Editing a nanobody against a YbaB/EbfC family protein

A phenylalanine, set among methionines on a largely helical surface, marks this site on the YbaB/EbfC family nucleoid-associated protein from Actinoallomurus. A script edited a nanobody against it, always working from the best design so far. All structures were computed, and each outcome reflects a prediction model's score for the interface rather than a measurement.

Target sequence: MTPYEGAIDASQGMEGVRKKLTEQAERFAEARTKLAEARGRGEAADGKVVVEVARGGALQSLKIDPRAMRLGSEALAEAILEAAGKAGQDITDQTNELMKPAFGDPEKLAEQWGAGKPDGPVSPNEAMSRAMGLFEDIFKRYS

Starting nanobody: EVQLVESGGGLVQAGGSLRLSCVASGIFYNPLFMAWYRQPPGNERDWVATIINEYTYYADSVKGRFTVSRDNAKNTLYLQMNSLEPEDTATYYCWDFLDDIWGQGTLVTVSS

Predicted complex (target, then binder):
């Protein structure tokens, strides 16, 4: 059974796809609140330097174990930069994992968005065009 | 705070080329889902191109002429526009889907 067989027939084809896209966009809008609150965490110097960052890279916290002060200023600075880099990668990884359920297989997006159906988009590019229009409209409501 | 800034617009003759840039101001910022839109004078905003991870999609009106790419190390999204036509005249915007952030736009004018 395809994703469309249980909920969509020919008379409901593009309207069913549009409803599913709307629900997907609403879930993404809600997830953006989660991402705005997300923090990336990174460590260096055997855990003696810990950095947390927000999306966009703003430092949220920096913790330095007093024993790390013995590294000297240059090595401590390098440890801070290392920890910050890891914190940035952590926030990127969290973002990618959020995206994966919705866009984990970009080749299948067109099918999910109606490409190839009798009264639907004729190509993946056309399906994407319609989806982007719906997403833009829905995200405006959440702004 | 992340902001998107477009640049590279200007006046160009039909048949010419331009490359637009969209630079994100934040660090540790790697958006997976970015798009270009354009708004012709006096008209609604139209979708131009999208990049998701490494996959690209284009409006039929620009397919084969425009190419989207990005450089994650520079937090920059590019739109290479070739074989420009007067109908491509518009203000071009970039959009970060996950963060719902739009740039301020860059004007492209294509003269005949």
């Amino acid at each position: 059974m395809t994703p469309y067989e249980g909920a969509i027939d020919a008379s409901q084809g593009m309207e069913g796809v549009r409803k599913k896209l709307t629900e997907q966009a609403e879930r993404f809008a809600e997830a953006r609140t989660k991402l705005a609150e997300a923090r990336g965490r990174g460590e260096a110097a055997d855990g003696k330097v810990v950095v947390e960052v927000a999306r966009g890279g703003a430092l949220q916290s920096l913790k330095i174990d007093p024993r790390a002060m013995r590294l000297g200023s240059e090595a401590l600075a390098e440890a801070i930069l290392e920890a910050a880099g890891k914190a940035g990668q952590d926030i990127t990884d969290q973002t990618n994992e959020l995206m994966k359920p919705a866009f984990g297989d970009p080749e299948k997006l067109a099918e999910q968005w109606g490409a190839g159906k009798p009264d639907g988009p004729v190509s993946p590019n056309e399906a994407m065009s319609r989806a982007m229009g719906l997403f833009e409209d829905i995200f405006k409501r959440y702004s | 705070e992340v902001q998107l800034v477009e640049s590279g617009g200007g006046l160009v003759q039909a048949g010419g080329s331009l490359r637009l840039s969209c630079v994100a101001s934040g660090i540790f910022y790697n958006p997976l889902f970015m798009a270009w839109y354009r708004q012709p004078p006096g008209n609604e905003r139209d979708w131009v191109a999208t990049i998701i991870n490494e996959y690209t999609y284009y409006a039929d009106s620009v397919k084969g002429r425009f190419t989207v790419s990005r450089d994650n190390a520079k937090n920059t999204l590019y739109l290479q526009m070739n074989s420009l036509e007067p109908e491509d005249t518009a203000t071009y915007y970039c959009w970060d889907f996950l963060d719902d952030i739009w740039g301020q736009g860059t004007l492209v004018t294509v003269s005949s």

Residues are numbered sequentially along each chain, without an antibody scheme. That phenylalanine, target Phe103, initially lay against binder Phe33 in CDR1 and Ile52 in CDR2. The binder's framework residue Trp47 covered target Met128 and Met132, while CDR3 met target Phe135 and Phe139 and formed salt bridges with target Arg32 and Arg55.

Step 1. Y29F in CDR1 and Y57D in CDR2 were together predicted to be harmful and were dropped. Binder Tyr29 had only grazed target Arg55, whereas Tyr57 had rested on target Pro124 and Met128 and hydrogen-bonded to the backbone of Pro106. The variant could not be placed reliably, so its contacts are unknown, but a short, charged aspartate seems a poor match for that nonpolar patch.

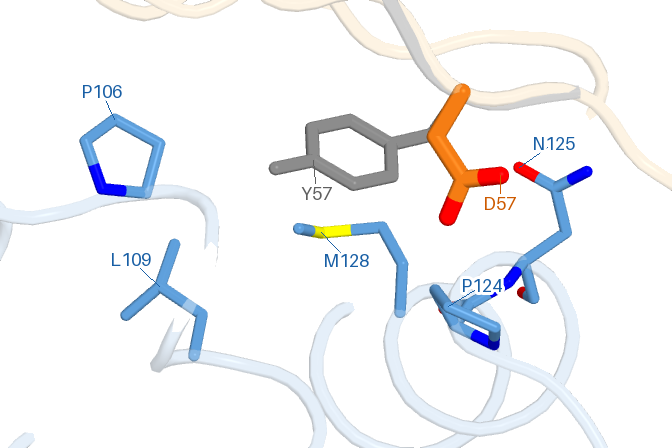
Y57D laid onto the earlier design's pose, with the old side chain gray, the new one orange, and target Pro106, Leu109, Pro124, Asn125 and Met128 blue. Each close-up shows one of several predicted models, with close polar atoms joined by dashes; the discussion ignores those that don't recur across predictions.

Step 2. I27N in CDR1 and I52A in CDR2 brought a large predicted gain, and both were carried forward. Binder Asn27 stayed against target Gly57 and added a hydrogen bond between their backbones. Ala52 still touched target Phe103 but no longer reached Met128. Nearby, binder Phe33 traded target Met132 for Thr95, and binder Phe97 picked up Met132. The smaller alanine may have let the loops settle differently, though neither edit can be credited alone.

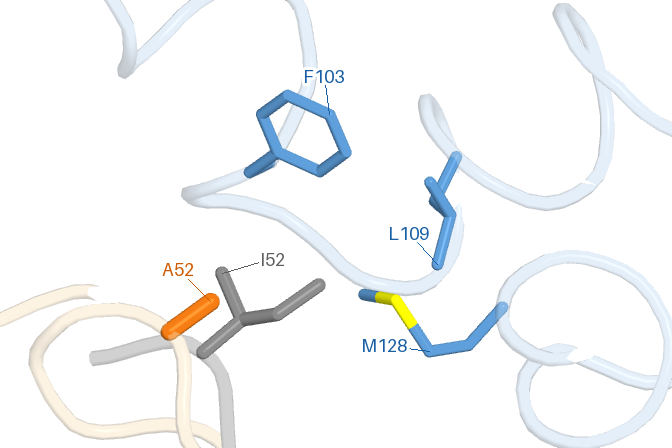
I52A with target Phe103, Leu109 and Met128.

Step 3. L32N in CDR1 was predicted to strengthen binding and joined the best design so far. The leucine had made only glancing contact with target Thr92 and Asn96, while the asparagine hydrogen-bonded to Asn96. An amide can both donate and accept hydrogen bonds, which probably suited this polar stretch of helix. Binder Asn30 also regained target Thr92, and binder Leu98 reached target Leu35.

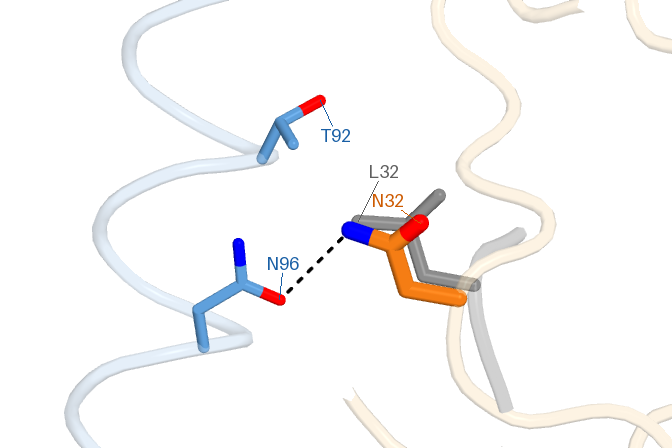
L32N with target Thr92 and Asn96.

Step 4. T50L and Y57W, both in CDR2, were far inferior by the score and were discarded. Leu50 touched target Met128 and Met132 as the threonine had. Trp57 kept the tyrosine's partners, by now target Pro106, Leu109, Pro124 and Met128, and added Trp113. These local contacts do not explain the loss. The added bulk may have shifted the binder, since its Tyr37, Phe97 and Leu98 each lost packing elsewhere.

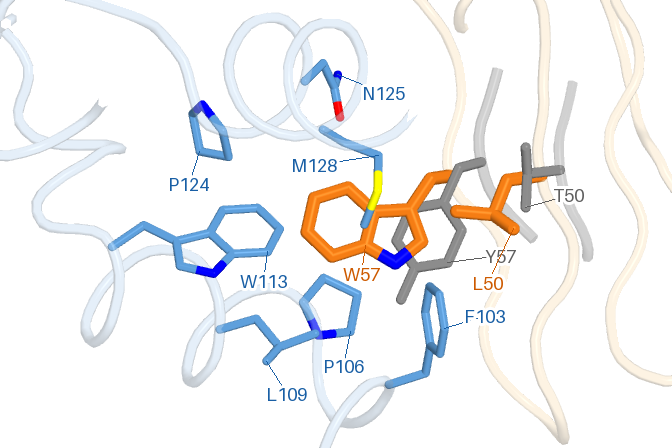
Y57W and T50L amid target residues including Pro106, Leu109, Trp113, Pro124 and Met128.

Step 5. The CDR3 edits W95Y and F97W were predicted to destabilize the complex greatly, and neither was kept. Binder Trp95 had lain across target Phe135, Glu136 and Phe139, and tyrosine exchanged all of that for a hydrogen bond to target Arg32. Trp97 held target Met132 and Phe135 but left Phe103 for the target's Phe28, and its backbone also bonded to Arg32. The new polar links apparently could not replace the lost aromatic packing.

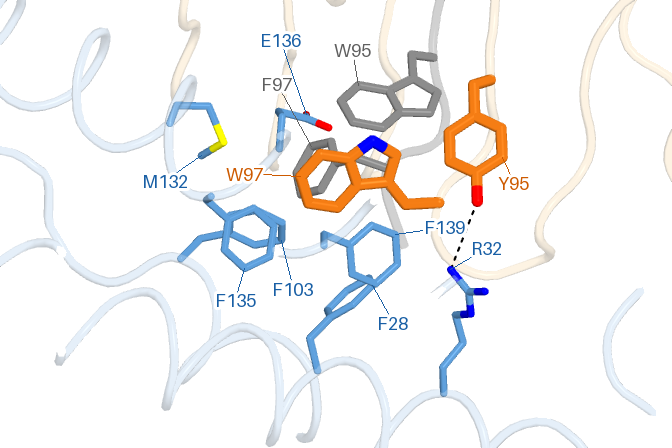
F97W and W95Y with target Phe28, Arg32, Phe103, Met132, Phe135, Glu136 and Phe139.

Step 6. Pairing F33Y in CDR1 with D100V in CDR3 gave a large predicted loss, leaving the best design so far unchanged. Tyr33 stayed on target Thr95, Met99 and Phe103 and hydrogen-bonded to Asn96, but binder Asn32 lost its own bond to that residue. Val100 kept target Phe139 and brought an uncharged side chain against target Arg32. Competition for Asn96 is one possible cause, and removal of the negative charge is another.

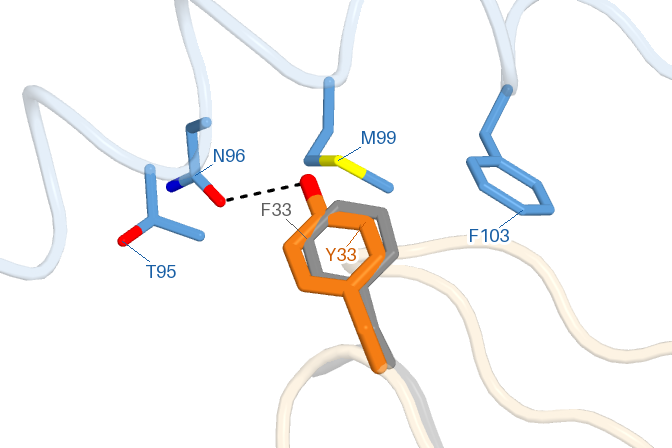
F33Y with target Thr95, Asn96, Met99 and Phe103.

Step 7. F28H in CDR1 and F97L in CDR3 were predicted to weaken binding and were set aside. Binder Phe28 had covered target Val53, Gly57, Ala84 and Gly88, whereas the more polar histidine touched only Gly88. Leu97 retained target Phe103 and Met132 but swapped Phe135 for the target's Phe28. Both edits removed a benzene ring from a nonpolar surface, so either could have been responsible.

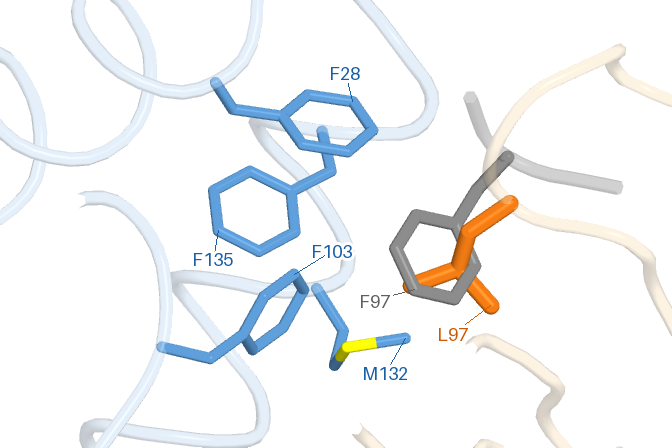
F97L with target Phe28, Phe103, Met132 and Phe135.

Step 8. A35V in CDR1 with D100E in CDR3 was inferior by the score and was not adopted. Val35 pressed on target Met132, which the alanine had hardly reached, and the longer Glu100 formed a salt bridge with target Arg32 while keeping Phe139. However, binder Asn30 came off target Thr92, and binder Phe33 came off target Thr95 and Asn96. That loosening of CDR1 may have outweighed the additions, as may a new closeness between binder Asp60 and the like-charged target Glu126.

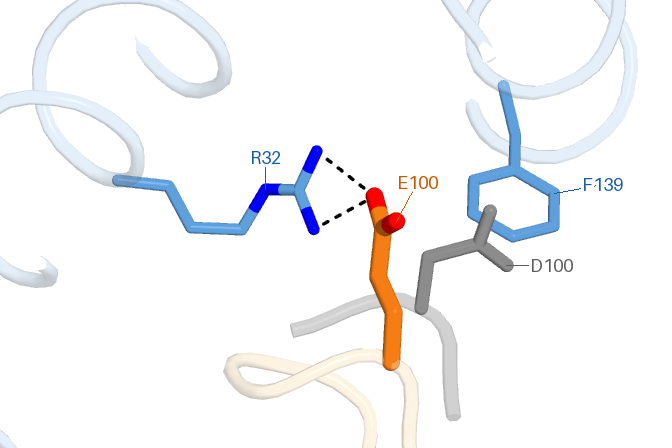
D100E with target Arg32 and Phe139.

Step 9. N32H in CDR1 and D100Y in CDR3 were predicted to be very harmful and were dropped. Binder Asn32 had hydrogen-bonded to target Asn96, and Asp100 had leaned on target Phe139. Both replacements were bulkier rings that might have been hard to accommodate, but without a dependable model of the complex, no contacts can explain the result.

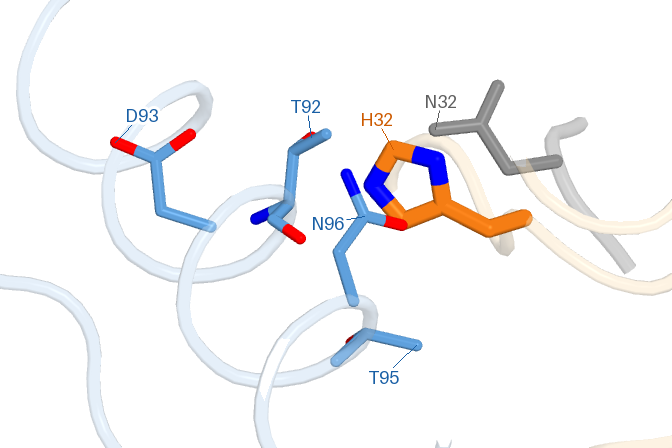
N32H laid onto the earlier design's pose, with target Thr92, Asp93, Thr95 and Asn96.

Step 10. F33Y in CDR1 and T50R in CDR2 produced a large predicted loss, and neither was retained. Binder Phe33 had spanned target Thr95, Asn96, Met99 and Phe103, while Thr50 had sat against target Met128 and Met132. The variant's position on the target was uncertain. Burying a long, charged arginine beside methionines would probably be costly, although F33Y had also been part of the loss in step 6.

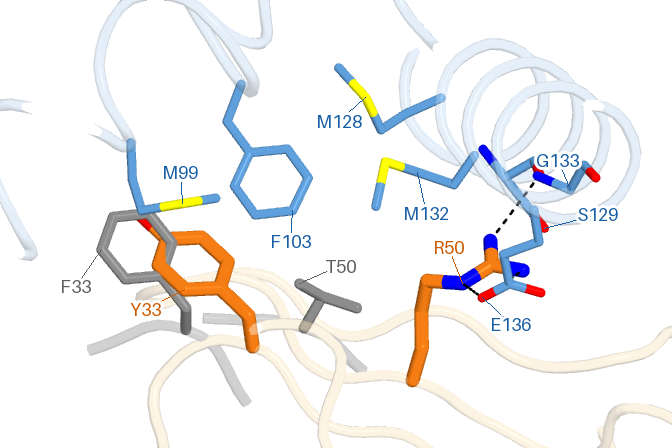
F33Y and T50R near target residues including Met99, Phe103, Met128 and Met132.

Step 11. The neighboring CDR2 edits T56L and Y57T were predicted to destabilize the complex and were discarded. Binder Thr56 had just brushed target Asn125, and leucine found no lasting partner. Thr57 kept target Met128 but gave up Pro106, Leu109 and Pro124, suggesting that it was too short to bridge the patch that the tyrosine had covered.

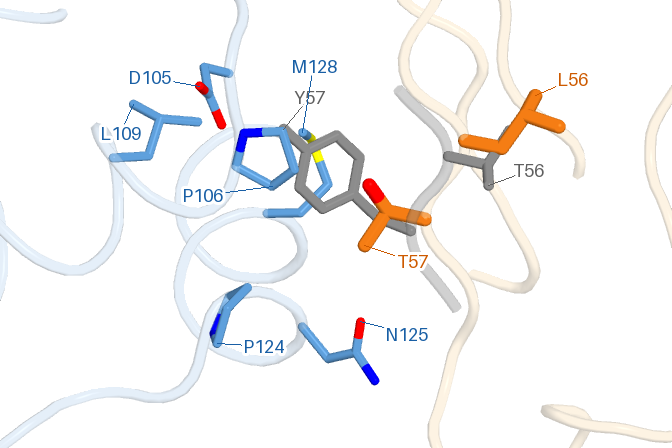
Y57T and T56L with target Asp105, Pro106, Leu109, Pro124, Asn125 and Met128.

Step 12. F28L alone, in CDR1, was predicted to weaken binding, so the phenylalanine stayed. Its ring had lain over target Val53, Gly57, Ala84 and Gly88, while leucine made no consistent contact. Glycine and alanine leave the backbone exposed, and such a surface probably suited a broad, flat ring better than a branched chain. Being hydrophobic was apparently not enough.

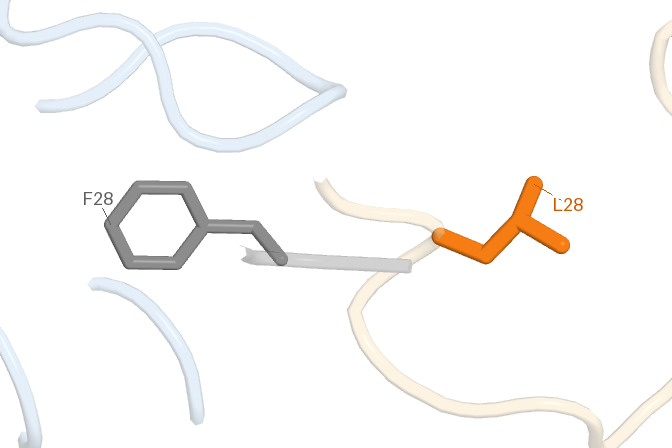
F28L, with the old binder laid onto the new pose and no target residue near enough to draw.

Step 13. F97Y in CDR3 was a predicted loss and was not carried forward. Tyrosine kept the phenylalanine's contacts with target Phe103, Met132 and Phe135 and added the target's Phe28, although binder Leu98 slipped off target Leu35. The contacts offer little explanation. One possibility is that the hydroxyl had to shed water in this oily cluster without gaining a hydrogen bond in return.

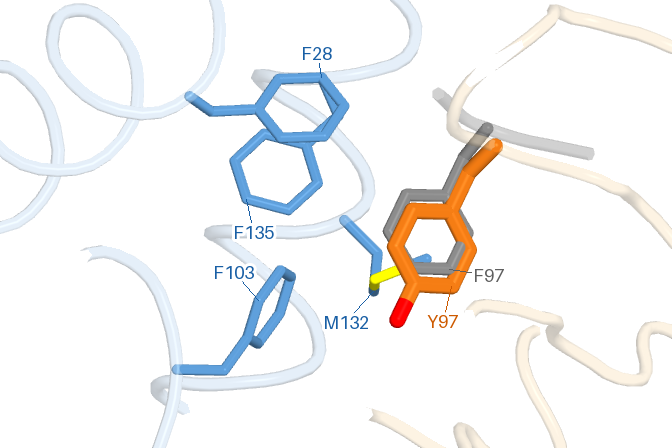
F97Y with target Phe28, Phe103, Met132 and Phe135.

Step 14. With F28M in CDR1 and Y57M in CDR2, the design was far inferior by the score and was set aside. Binder Met28 kept target Val53, Gly57 and Gly88 but missed Ala84. Binder Met57 touched target Asn125 and Met128, leaving Pro106, Leu109 and Pro124. Flexible chains seem to have been poor substitutes for rigid rings, though each edit's share is unknown.

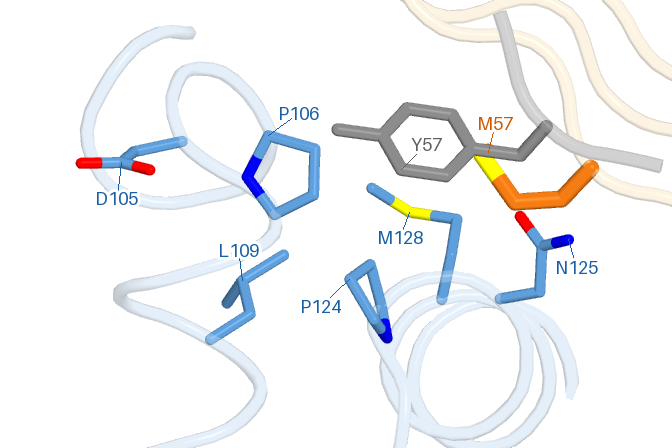
Y57M with target Asp105, Pro106, Leu109, Pro124, Asn125 and Met128.

Step 15. F28L in CDR1 combined with Y57F in CDR2 was predicted to be harmful and was dropped. Binder Leu28 only skimmed target Gly57, leaving most of the phenylalanine's patch uncovered. Binder Phe57 held target Leu109, Pro124 and Met128 but lost Pro106. Because F28L had been a predicted loss by itself, this step cannot show whether the tyrosine's hydroxyl mattered.

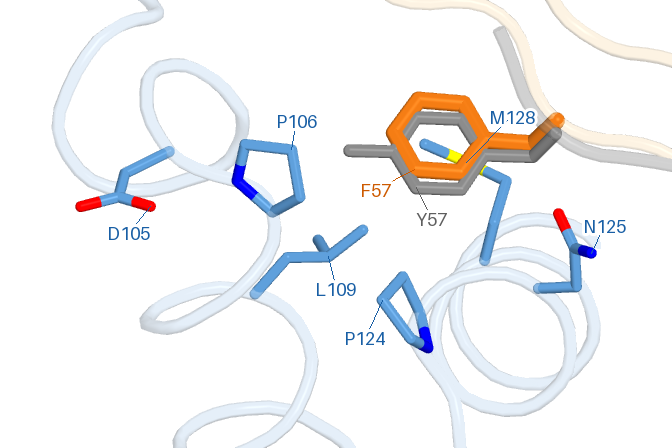
Y57F with target Asp105, Pro106, Leu109, Pro124, Asn125 and Met128.

Step 16. Y55R in CDR2 and L98M in CDR3 were predicted to weaken binding and were not kept. Binder Tyr55 had rested along target Gly104, Asp105 and Pro106, and arginine lost Asp105 despite their opposite charges. Met98 preserved the backbone hydrogen bond to target Arg32 and the contact with Met99, but exchanged target Leu35 for Phe28 and Thr95. Binder Phe97 also left target Phe103, so disturbed central packing may have contributed.

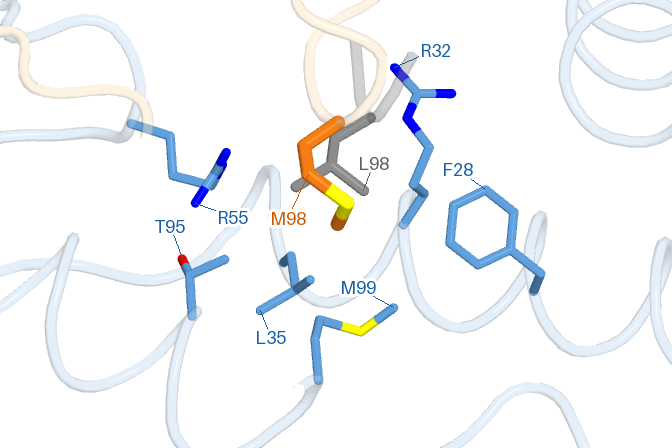
L98M with target Phe28, Arg32, Leu35, Arg55, Thr95 and Met99.

The best design overall came from step 3 and carried I27N, L32N and I52A. It was far superior to the start by the score, and its predicted interface was moderately confident. Whether it really binds is unknown.

Final nanobody: EVQLVESGGGLVQAGGSLRLSCVASGNFYNPNFMAWYRQPPGNERDWVATIANEYTYYADSVKGRFTVSRDNAKNTLYLQMNSLEPEDTATYYCWDFLDDIWGQGTLVTVSS

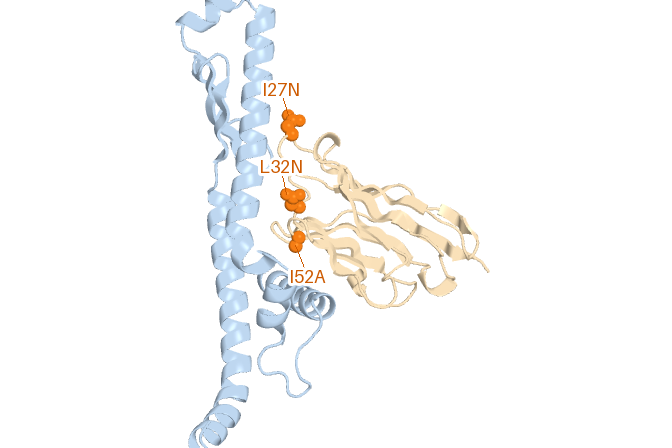
The whole final complex, with the target pale blue, the binder pale orange, and the side chains changed by I27N, L32N and I52A as orange spheres.

For this target, the predictions favor aromatic side chains fitted to separate nonpolar patches. Binder Phe28 covered the surface around target Ala84 and Gly88, and binder Phe97 sat among target Phe103, Met132 and Phe135, with single edits supporting phenylalanine at both positions. Paired edits suggest, less firmly, keeping binder Phe33 on target Met99 and Phe103, binder Tyr55 and Tyr57 around target Pro106, and binder Trp95 on target Phe135 and Phe139.

Between these rings, the predictions favor compact residues. The clearest case was binder Asn32, whose amide paired with target Asn96. Binder Asn27 beside target Gly57 and binder Ala52 beside target Phe103 were favored as a pair, and both variants that enlarged binder Thr50 were large predicted losses. The predictions argue against replacing the rings with short or flexible chains, adding hydroxyls or charges in the nonpolar center, and accepting an extra contact or salt bridge at the cost of existing packing.